# Design review: a minibinder against a peptidase inhibitor family I36 protein

The site on this Streptomyces peptidase inhibitor family I36 protein poses a problem of mixed chemistry. Tryptophans and tyrosines lie along its strands, charged side chains sit in nearby loops, and a helix offers a largely aliphatic surface. A binder has to cover nonpolar surface without leaving polar groups short of partners. Every structure and binding outcome here is a computational prediction, and none comes from an assay.

Target sequence: MSMSTVLRKAGALAVAITAAITLGTSQAQATTAAGTVHGCPSGAFCIYPENAEWNNDVPSHIYWEGMYNLVDQYGHHYLLNNQTDGWVVDICRKYNGVDCPWYMVQGASWSLDLTEINSVVLRPRW

Starting design, an 89-residue minibinder: NLRFSFADFDGGDFTEMIRENFFSQFLDALGASAEEKKKLYDAFQEEYGDEFAEEYKKFKAKKKAAGEDSISEEDLMRFFQDFLEKALQ

In silico complex, binder last:
Amino acid sequence: MSMSTVLRKAGALAVAITAAITLGTSQAQATTAAGTVHGCPSGAFCIYPENAEWNNDVPSHIYWEGMYNLVDQYGHHYLLNNQTDGWVVDICRKYNGVDCPWYMVQGASWSLDLTEINSVVLRPRW
Amino acid sequence: NLRFSFADFDGGDFTEMIRENFFSQFLDALGASAEEKKKLYDAFQEEYGDEFAEEYKKFKAKKKAAGEDSISEEDLMRFFQDFLEKALQ
Repeated sequence: MSMSTVLRKAGALAVAITAAITLGTSQAQATTAAGTVHGCPSGAFCIYPENAEWNNDVPSHIYWEGMYNLVDQYGHHYLLNNQTDGWVVDICRKYNGVDCPWYMVQGASWSLDLTEINSVVLRPRW
Repeated sequence: NLRFSFADFDGGDFTEMIRENFFSQFLDALGASAEEKKKLYDAFQEEYGDEFAEEYKKFKAKKKAAGEDSISEEDLMRFFQDFLEKALQ
């Protein structure tokens, strides 16, 4: 699909969504204050060992707000974003929070191949 | 390219993550500010969130029936684009 076609359709969707915003009220999404989940403390982002699923609820890494370079993280790991206040986790291909095409929303869990992932950034949503 | 496993915490986390990430990329292409992205996403979720969830459930089931245990980023992007095109009719 050409970039021009994508942009034209994107423009039409933006107009329709903008009109819907003027007609509707946004509801604050309830931020679930989760306790410990799979051994991941409330407010933390957790990584679990390679190919171990939830590892009997024992994370291998527990991260709190900030940027973290990943070391020796290869293959598939379970990830859990158990942060509060809608915080997200950028999934970055390069070190130092660079090239982050995806982020995990609050409450998300993910089985992700971390081989090409070199950093994460815990940050506010939006 | 990322792959998204069907194993998730409560069965719904990937739907929201997929919807929000692709919609955010879409709005970034339109030059939307962070505040605009929040408002537009909330409106999209309110109007299309249930339909998106049902269509994603069907898409995931089709992949599982074909013997797949994950979905590629490319397949998800195509699914999202097809959904938007249908919504824009």

The binder has a short N-terminal strand, a loop and three helices. Each mutant is built on the best design so far and compared with it. Replacements always refer to binder residues.

## The aromatic patch and its borders

For Ala7Ser + Tyr41Leu + Leu84Met, the predicted binding outlook is likely negative. Binder Tyr41 rests against target Trp126, Leu84 meets target Leu13, and Ala7 only grazes target Tyr78. The mutant has no reliable modelled placement. Losing the ring beside Trp126 may matter, but the replacements cannot be judged separately.

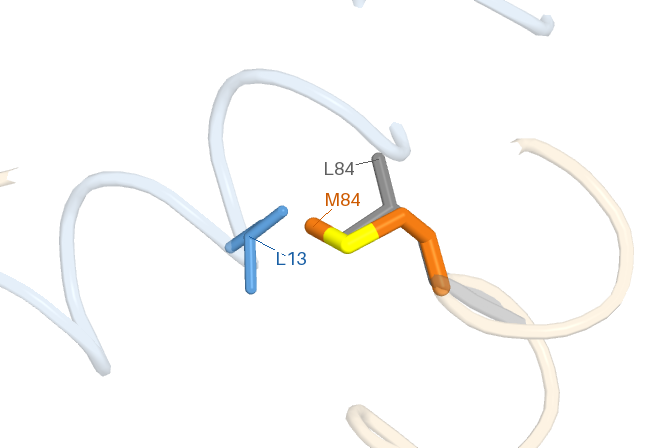
Leu84Met near target Leu13, with the mutant overlaid on the earlier complex; close-ups show old side chains in gray, new ones in orange and target residues in blue. Throughout, dashed lines are the polar contacts of just the one model drawn; the text follows the consensus of the predictions, so the two can differ.

Glu20Asp + Asn21Asp + Glu85Asn seems to hurt predicted binding. Binder Glu20 forms a salt bridge with target Arg125 and a hydrogen bond with Tyr103, whose backbone also bonds to binder Asn21. Glu85 is peripheral. No dependable complex emerges, perhaps because Asp20 has less reach and Asp21 lacks the amide's hydrogen-bond donor.

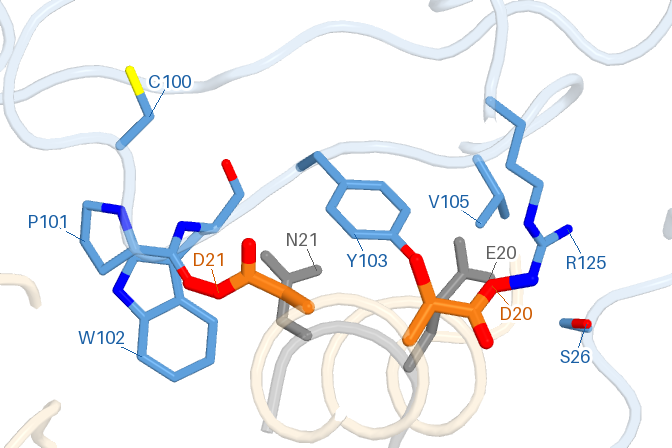
Glu20Asp and Asn21Asp near target Trp102, Tyr103, Val105 and Arg125.

Leu2Val + Ala34Ile + Leu88Lys is a predicted regression from the best design so far. Binder Leu2 lies against target Trp102 and Trp110, Leu88 against target Lys9 and Leu13, and Ala34 brushes target Trp126. The mutant's position is unresolved. Valine offers less nonpolar surface, and the new lysine could repel target Lys9.

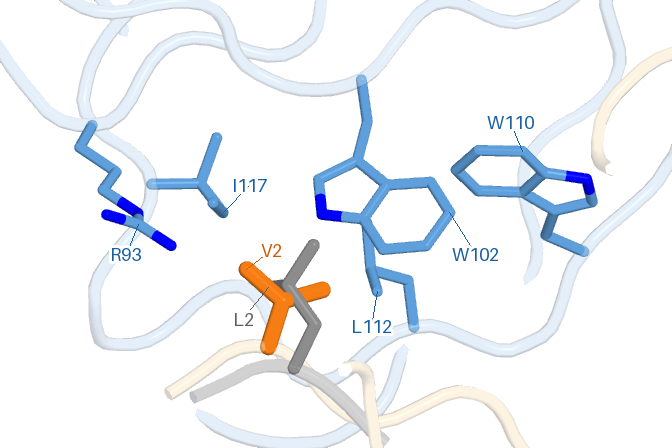
Leu2Val near target Trp102, Trp110, Leu112 and Ile117.

## The target helix and the strand surface

With Phe26Tyr + Glu46Asp + Leu84Phe, the predicted binding outlook is likely neutral. The binder shifts: position 26 moves from target Ala10 and Leu13 to Ala14 and Ile17, and position 84 from target Leu13 to Ala10, Gly11 and Ala14. Position 46 stays out of contact. Binder Glu73 gains a salt bridge with target Arg93, while contacts with target His38 and Val105 lapse. The helix seems able to seat these rings in more than one way. The mutant is not kept.

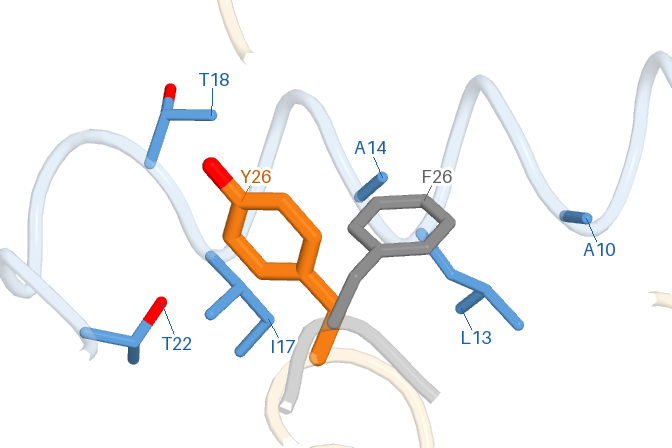
Phe26Tyr near target Ala10, Leu13, Ala14 and Ile17.

Leu2Phe + Asn21Glu + Asp42Gln appears to weaken predicted binding, and the mutant finds no trustworthy placement. Binder Asp42 has no lasting contact to lose, so suspicion falls on the others. Phenylalanine may crowd target Trp102 and Trp110, while glutamate brings charge beside Trp102 and cannot donate a hydrogen bond to the target backbone.

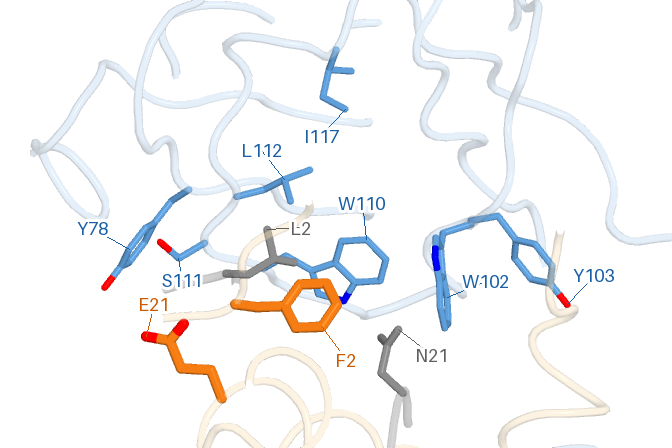
Leu2Phe and Asn21Glu near target Trp102, Tyr103 and Trp110.

Glu20Ser + Asn21Leu + Glu47Ile is a step back in predicted binding. Binder Glu47 is not engaged, but the other two residues supply the polar links to target Tyr103 and Arg125. The modelled complex becomes uncertain. Serine cannot form the salt bridge, and leucine, though similar in size to asparagine, has no side-chain hydrogen bond to offer.

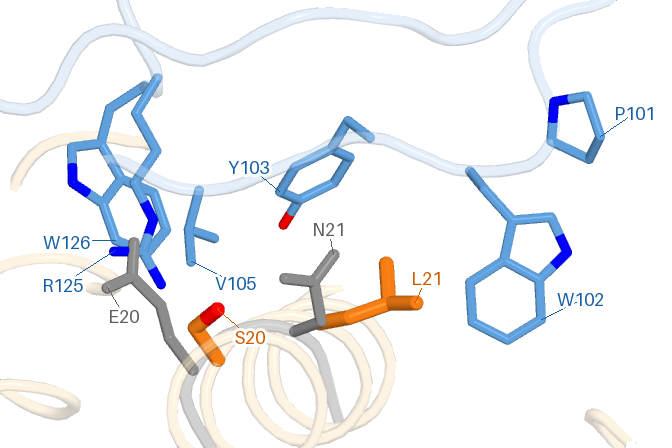
Glu20Ser and Asn21Leu near target Trp102, Tyr103 and Arg125.

For Phe26Glu + Lys37Glu + Leu84Tyr, the predicted binding outlook is likely negative. Binder Phe26 and Leu84 share target Leu13, and Lys37 skims target Trp126. The mutant cannot be placed with confidence. Rings at 26 and 84 are tolerated in the earlier mutant, so a carboxylate facing the nonpolar helix is a plausible cause, though unproven.

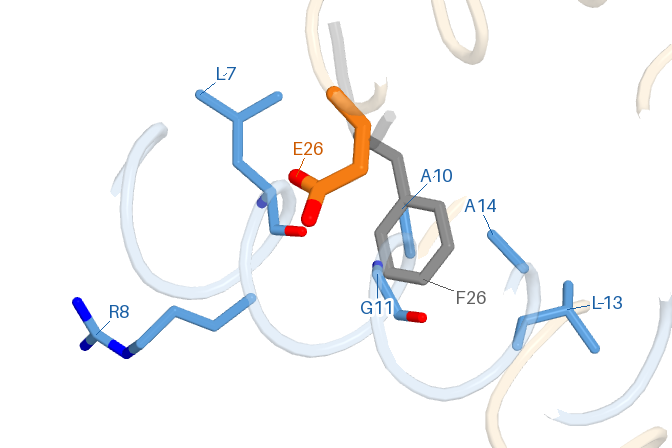
Phe26Glu near target Ala10, Leu13 and Ala14.

Leu88Thr on its own seems to hurt predicted binding. Binder Leu88 lies against target Lys9 and Leu13, and with threonine there is no dependable arrangement. The starting design probably needs leucine's nonpolar bulk here, which would also fit the result with lysine.

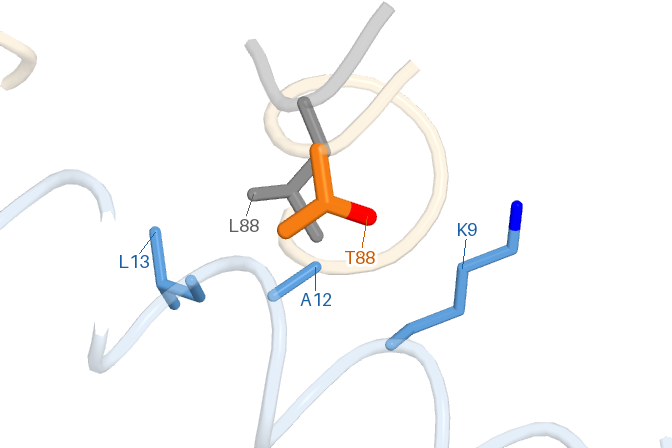
Leu88Thr near target Lys9, Ala12 and Leu13.

## Binder helix 2 and the target's tryptophans

Gln25Tyr + Lys38Leu + Phe44Tyr is predicted to fall behind the best design so far. Binder Gln25 hydrogen-bonds to the backbone of target Pro101, Lys38 lies along target Trp126, and Phe44 touches target Ile17. The mutant's placement is unclear. Tyrosine may not reproduce glutamine's bond, and leucine gives up a positive charge that can suit an indole ring.

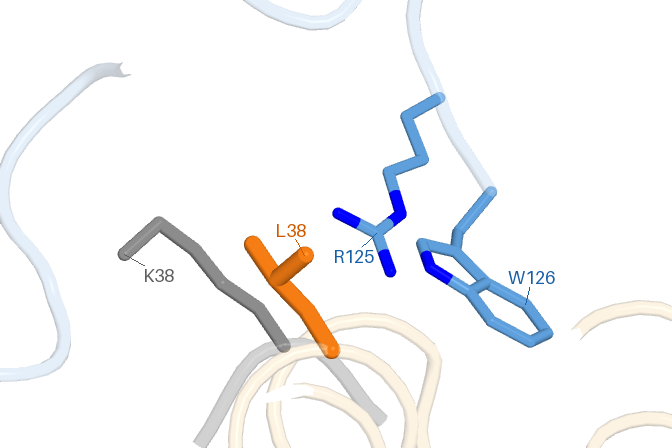
Lys38Leu near target Arg125 and Trp126.

For Asp8Asn + Lys39Glu + Met77His, the predicted binding outlook is likely positive. Position 39 touches target Ile21 before and after, position 8 loses a glancing contact with target Ser109, and neither residue at 77 holds a steady contact. The binder shifts, and its Phe9 leaves target His38. These contacts do not explain the gain. All three replacements are carried forward.

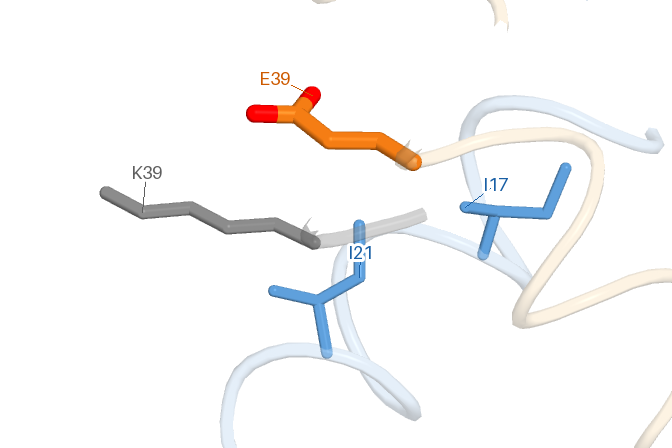
Lys39Glu near target Ile17 and Ile21.

Leu2Ile + Asp13Asn + Met17Glu appears to help predicted binding. Binder Met17 lies against target Tyr103, Met104 and Trp110, whereas Glu17 touches Val105 and Ala108 and hydrogen-bonds to Trp110. A carboxylate suits the indole NH, and its carbon chain can still cover nonpolar surface. Position 2 moves from target Trp102 and Trp110 to Ile117, while position 13 lets go of target Gly107 and Ala108.

Elsewhere, binder Asn1, Phe4 and Ser24 pick up target Glu116, Leu112 and Tyr103, respectively, and contacts with target Ala14, Ser109 and Trp126 are lost. The Trp110 bond is an attractive explanation, but it is not tested alone. All three replacements are kept.

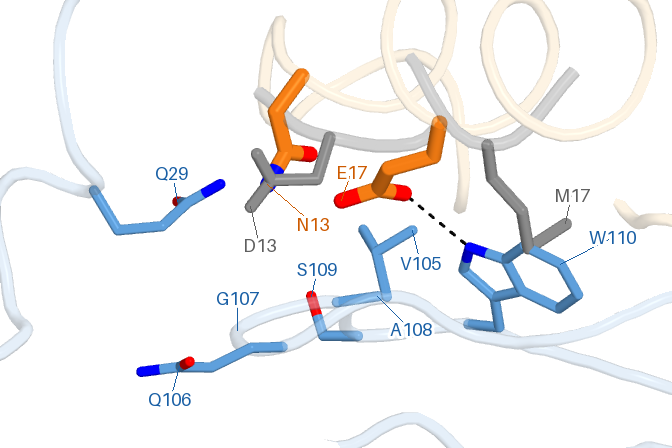
Met17Glu and Asp13Asn near target Val105, Gly107, Ala108 and Trp110.

Glu17Phe + Lys37Leu + Phe44Leu is a large predicted regression, with no reliable complex. Phenylalanine cannot keep Glu17's hydrogen bond to target Trp110 and may fit less easily than flexible glutamate or methionine. The mutant also alters the side chains that now meet target Trp126 (binder Lys37) and Leu13 (binder Phe44), so the cause remains open.

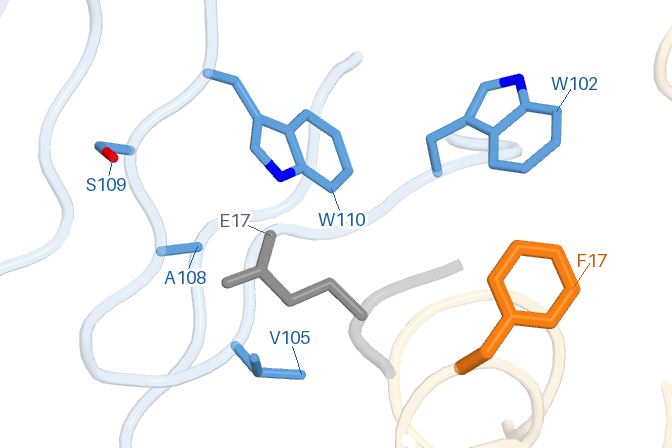
Glu17Phe near target Val105, Ala108 and Trp110, with the mutant overlaid on the earlier complex.

## The strand edge and positions off the interface

With Ala7Glu, the predicted binding outlook is strongly positive. Binder Ala7 only just reaches target Tyr78, and Glu7 has no steady partner. The changes lie nearby: binder Arg3 gains a backbone-to-backbone hydrogen bond with target Asp113, and Phe9 gains contact with target Ser109 and Trp110. Binder Asn8, Asn21 and Phe44 lose contacts with target Ser111, Tyr103 and Leu13, respectively. Glutamate may act indirectly, favoring a loop shape that pairs the strands better. It is carried forward.

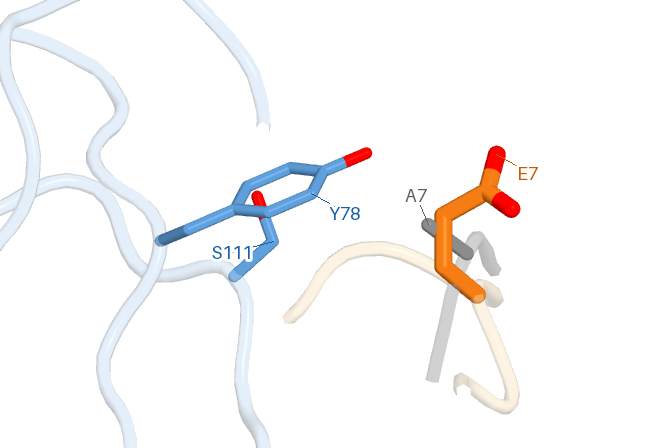
Ala7Glu near target Tyr78 and Ser111.

Asp42Ala + Phe44Glu + Ala87Val seems to hurt predicted binding. Binder Asp42 and Ala87 only graze target Gln27 and Lys9, Phe44 now has no steady target contact, and none of the new side chains makes one. Hydrogen bonds to target Ser111 and His38 disappear, as does binder Phe23's contact with target Trp126, although binder Ile18 reaches target Trp102. The effect looks indirect.

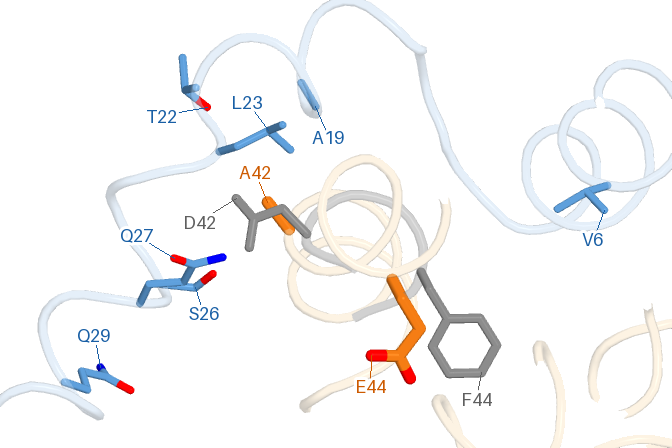
Asp42Ala and Phe44Glu near target Thr22, Leu23, Ser26 and Gln27.

Phe44Gln alone is a predicted step back from the best design so far. Neither side chain holds on to the target, yet the binder shifts. Its Glu20, Phe23 and His77 lose target Val105, Trp126 and Trp102, respectively. New hydrogen bonds form to target His76 and Tyr78, but binder Glu7 approaches the like charge of target Glu53. Phe44 may support the binder's own shape, which would fit the setbacks in mutants carrying tyrosine, leucine or glutamate there.

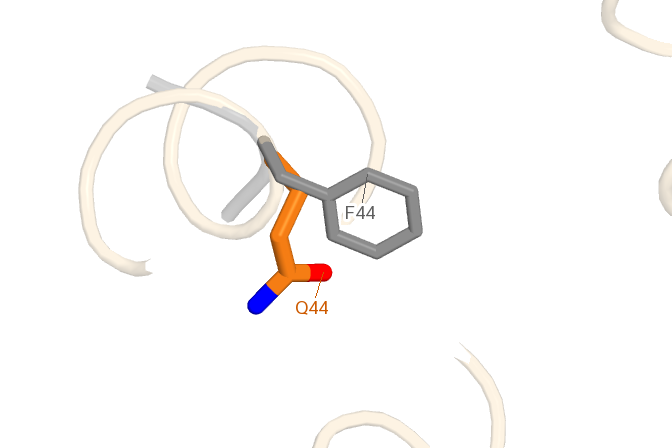
Phe44Gln, with the earlier binder overlaid on the mutant complex and no target residue near enough to draw.

## Around target Trp126 and Trp110

The predicted binding outlook for Phe23Glu + Lys37Phe + Leu40Ile is strongly negative. Binder Phe23 and Lys37 both lie against target Trp126, while Leu40 merely brushes target Ala10. No convincing placement remains. Exchanging a ring for a carboxylate and a cation for a ring probably disrupts the pocket around Trp126, though neither change is isolated.

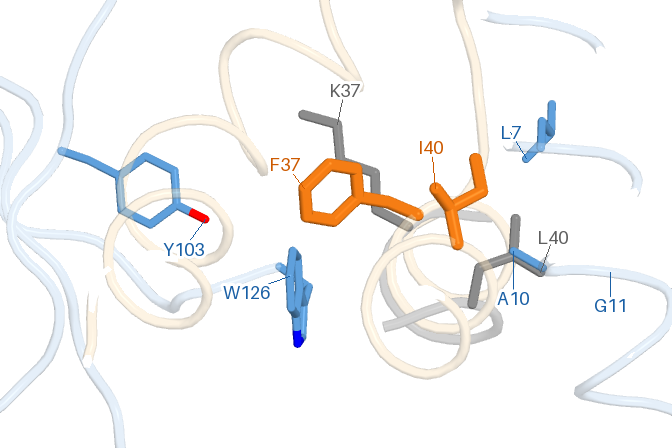
Leu40Ile and Lys37Phe near target Ala10, Tyr103 and Trp126, with the mutant overlaid on the earlier complex.

Phe9Glu + Phe14Arg + Leu30Tyr appears to weaken predicted binding. Binder Phe9 spans target Trp54, Tyr78 and Ser109 through Ser111, whereas Glu9 only skims Trp54 and Ser109. Arg14 gives up Phe14's contact with target Trp110, and Tyr30 loses target Met3. The binder shifts, gaining a contact between its Ile2 and target Trp102 but losing the bond to target Asp113 and Phe23's hold on Trp126. Charged side chains seem poor substitutes for rings on this aromatic surface.

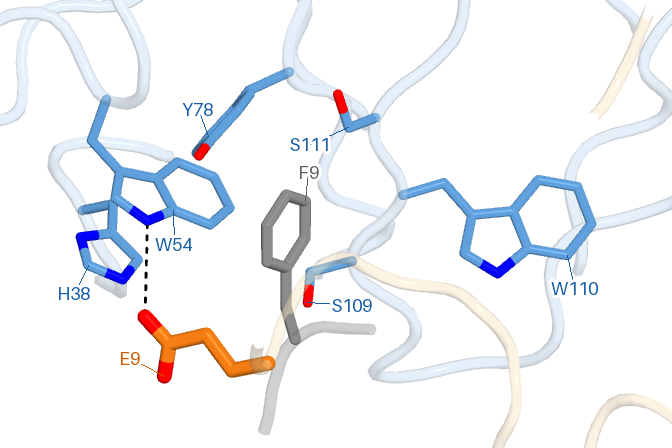
Phe9Glu near target Trp54, Tyr78, Ser109 and Trp110.

Arg3Asp + Glu20Asp + Gln45Ser is predicted to be far weaker than the best design so far. Binder Asp20 keeps the salt bridge to target Arg125 but loses Glu20's hydrogen bond to Tyr103 and its contact with Tyr103 and Val105. Asp3 loses the backbone bond to target Asp113, possibly through charge repulsion. Position 45 stays uninvolved. As the binder shifts, its Asn21 regains target Tyr103 and its Phe23 leaves Trp126. The salt bridge alone seems unable to make up for these losses.

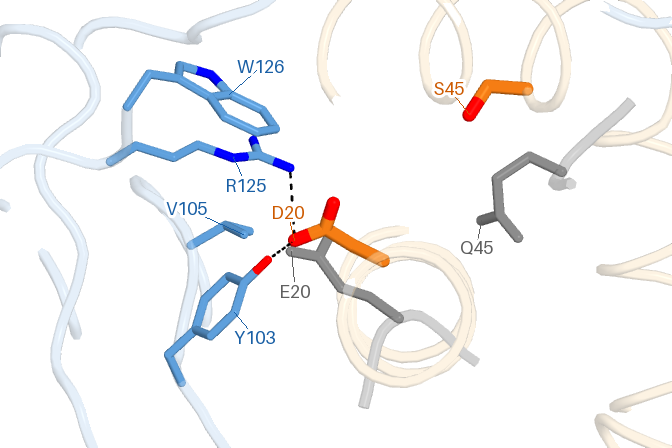
Glu20Asp and Gln45Ser, with target Tyr103, Val105, Arg125 and Trp126.

## The resulting interface

The best design overall carries Leu2Ile + Ala7Glu + Asp8Asn + Asp13Asn + Met17Glu + Lys39Glu + Met77His. Its predicted binding is far better than that of the starting design, and its interface is modelled with confidence.

Final sequence: NIRFSFENFDGGNFTEEIRENFFSQFLDALGASAEEKKELYDAFQEEYGDEFAEEYKKFKAKKKAAGEDSISEEDLHRFFQDFLEKALQ

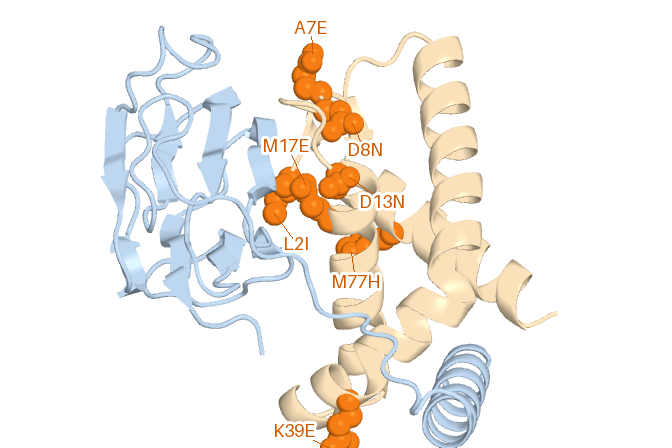
The whole final complex, with the target in pale blue, the binder in pale orange and side chains that differ from the start as orange spheres.

## What the target asks of a binder

The predictions favor a short binder strand whose backbone, at positions 3 and 5, pairs with target Asp113 and Ser111. Beside it, binder Phe4, Phe9 and Phe14 cover target Trp110, and Phe9 extends to Trp54 and Tyr78. Target Trp102 sits against binder Phe4, Asn21, Glu73, Leu76, His77 and Phe80. Target Trp126 takes rings and lysines, from binder Phe23, Tyr41, Lys37 and Lys38.

The favored polar side chains have matching partners and enough reach. Binder Glu17 bonds to target Trp110, Glu20 to Tyr103 and Arg125, and Glu73 to Arg93 and Trp102. The amides of binder Asn21 and Gln25 meet the target backbone at Tyr103 and Pro101. Contacts with the target helix vary between models, but nonpolar side chains at binder positions 26, 30 and 88 suit it.

The predictions argue against shortening binder Glu20, replacing Asn21, putting an acid at 3, or putting charges in place of the rings at 9, 14, 23 and 26, although that evidence comes from combined replacements. Single replacements give the clearest guidance: leucine over threonine at 88 in the starting design, glutamate over alanine at 7, and phenylalanine over glutamine at 44. Positions 7 and 44 make no steady target contact in the final design, so a residue off the interface should not be assumed free to change.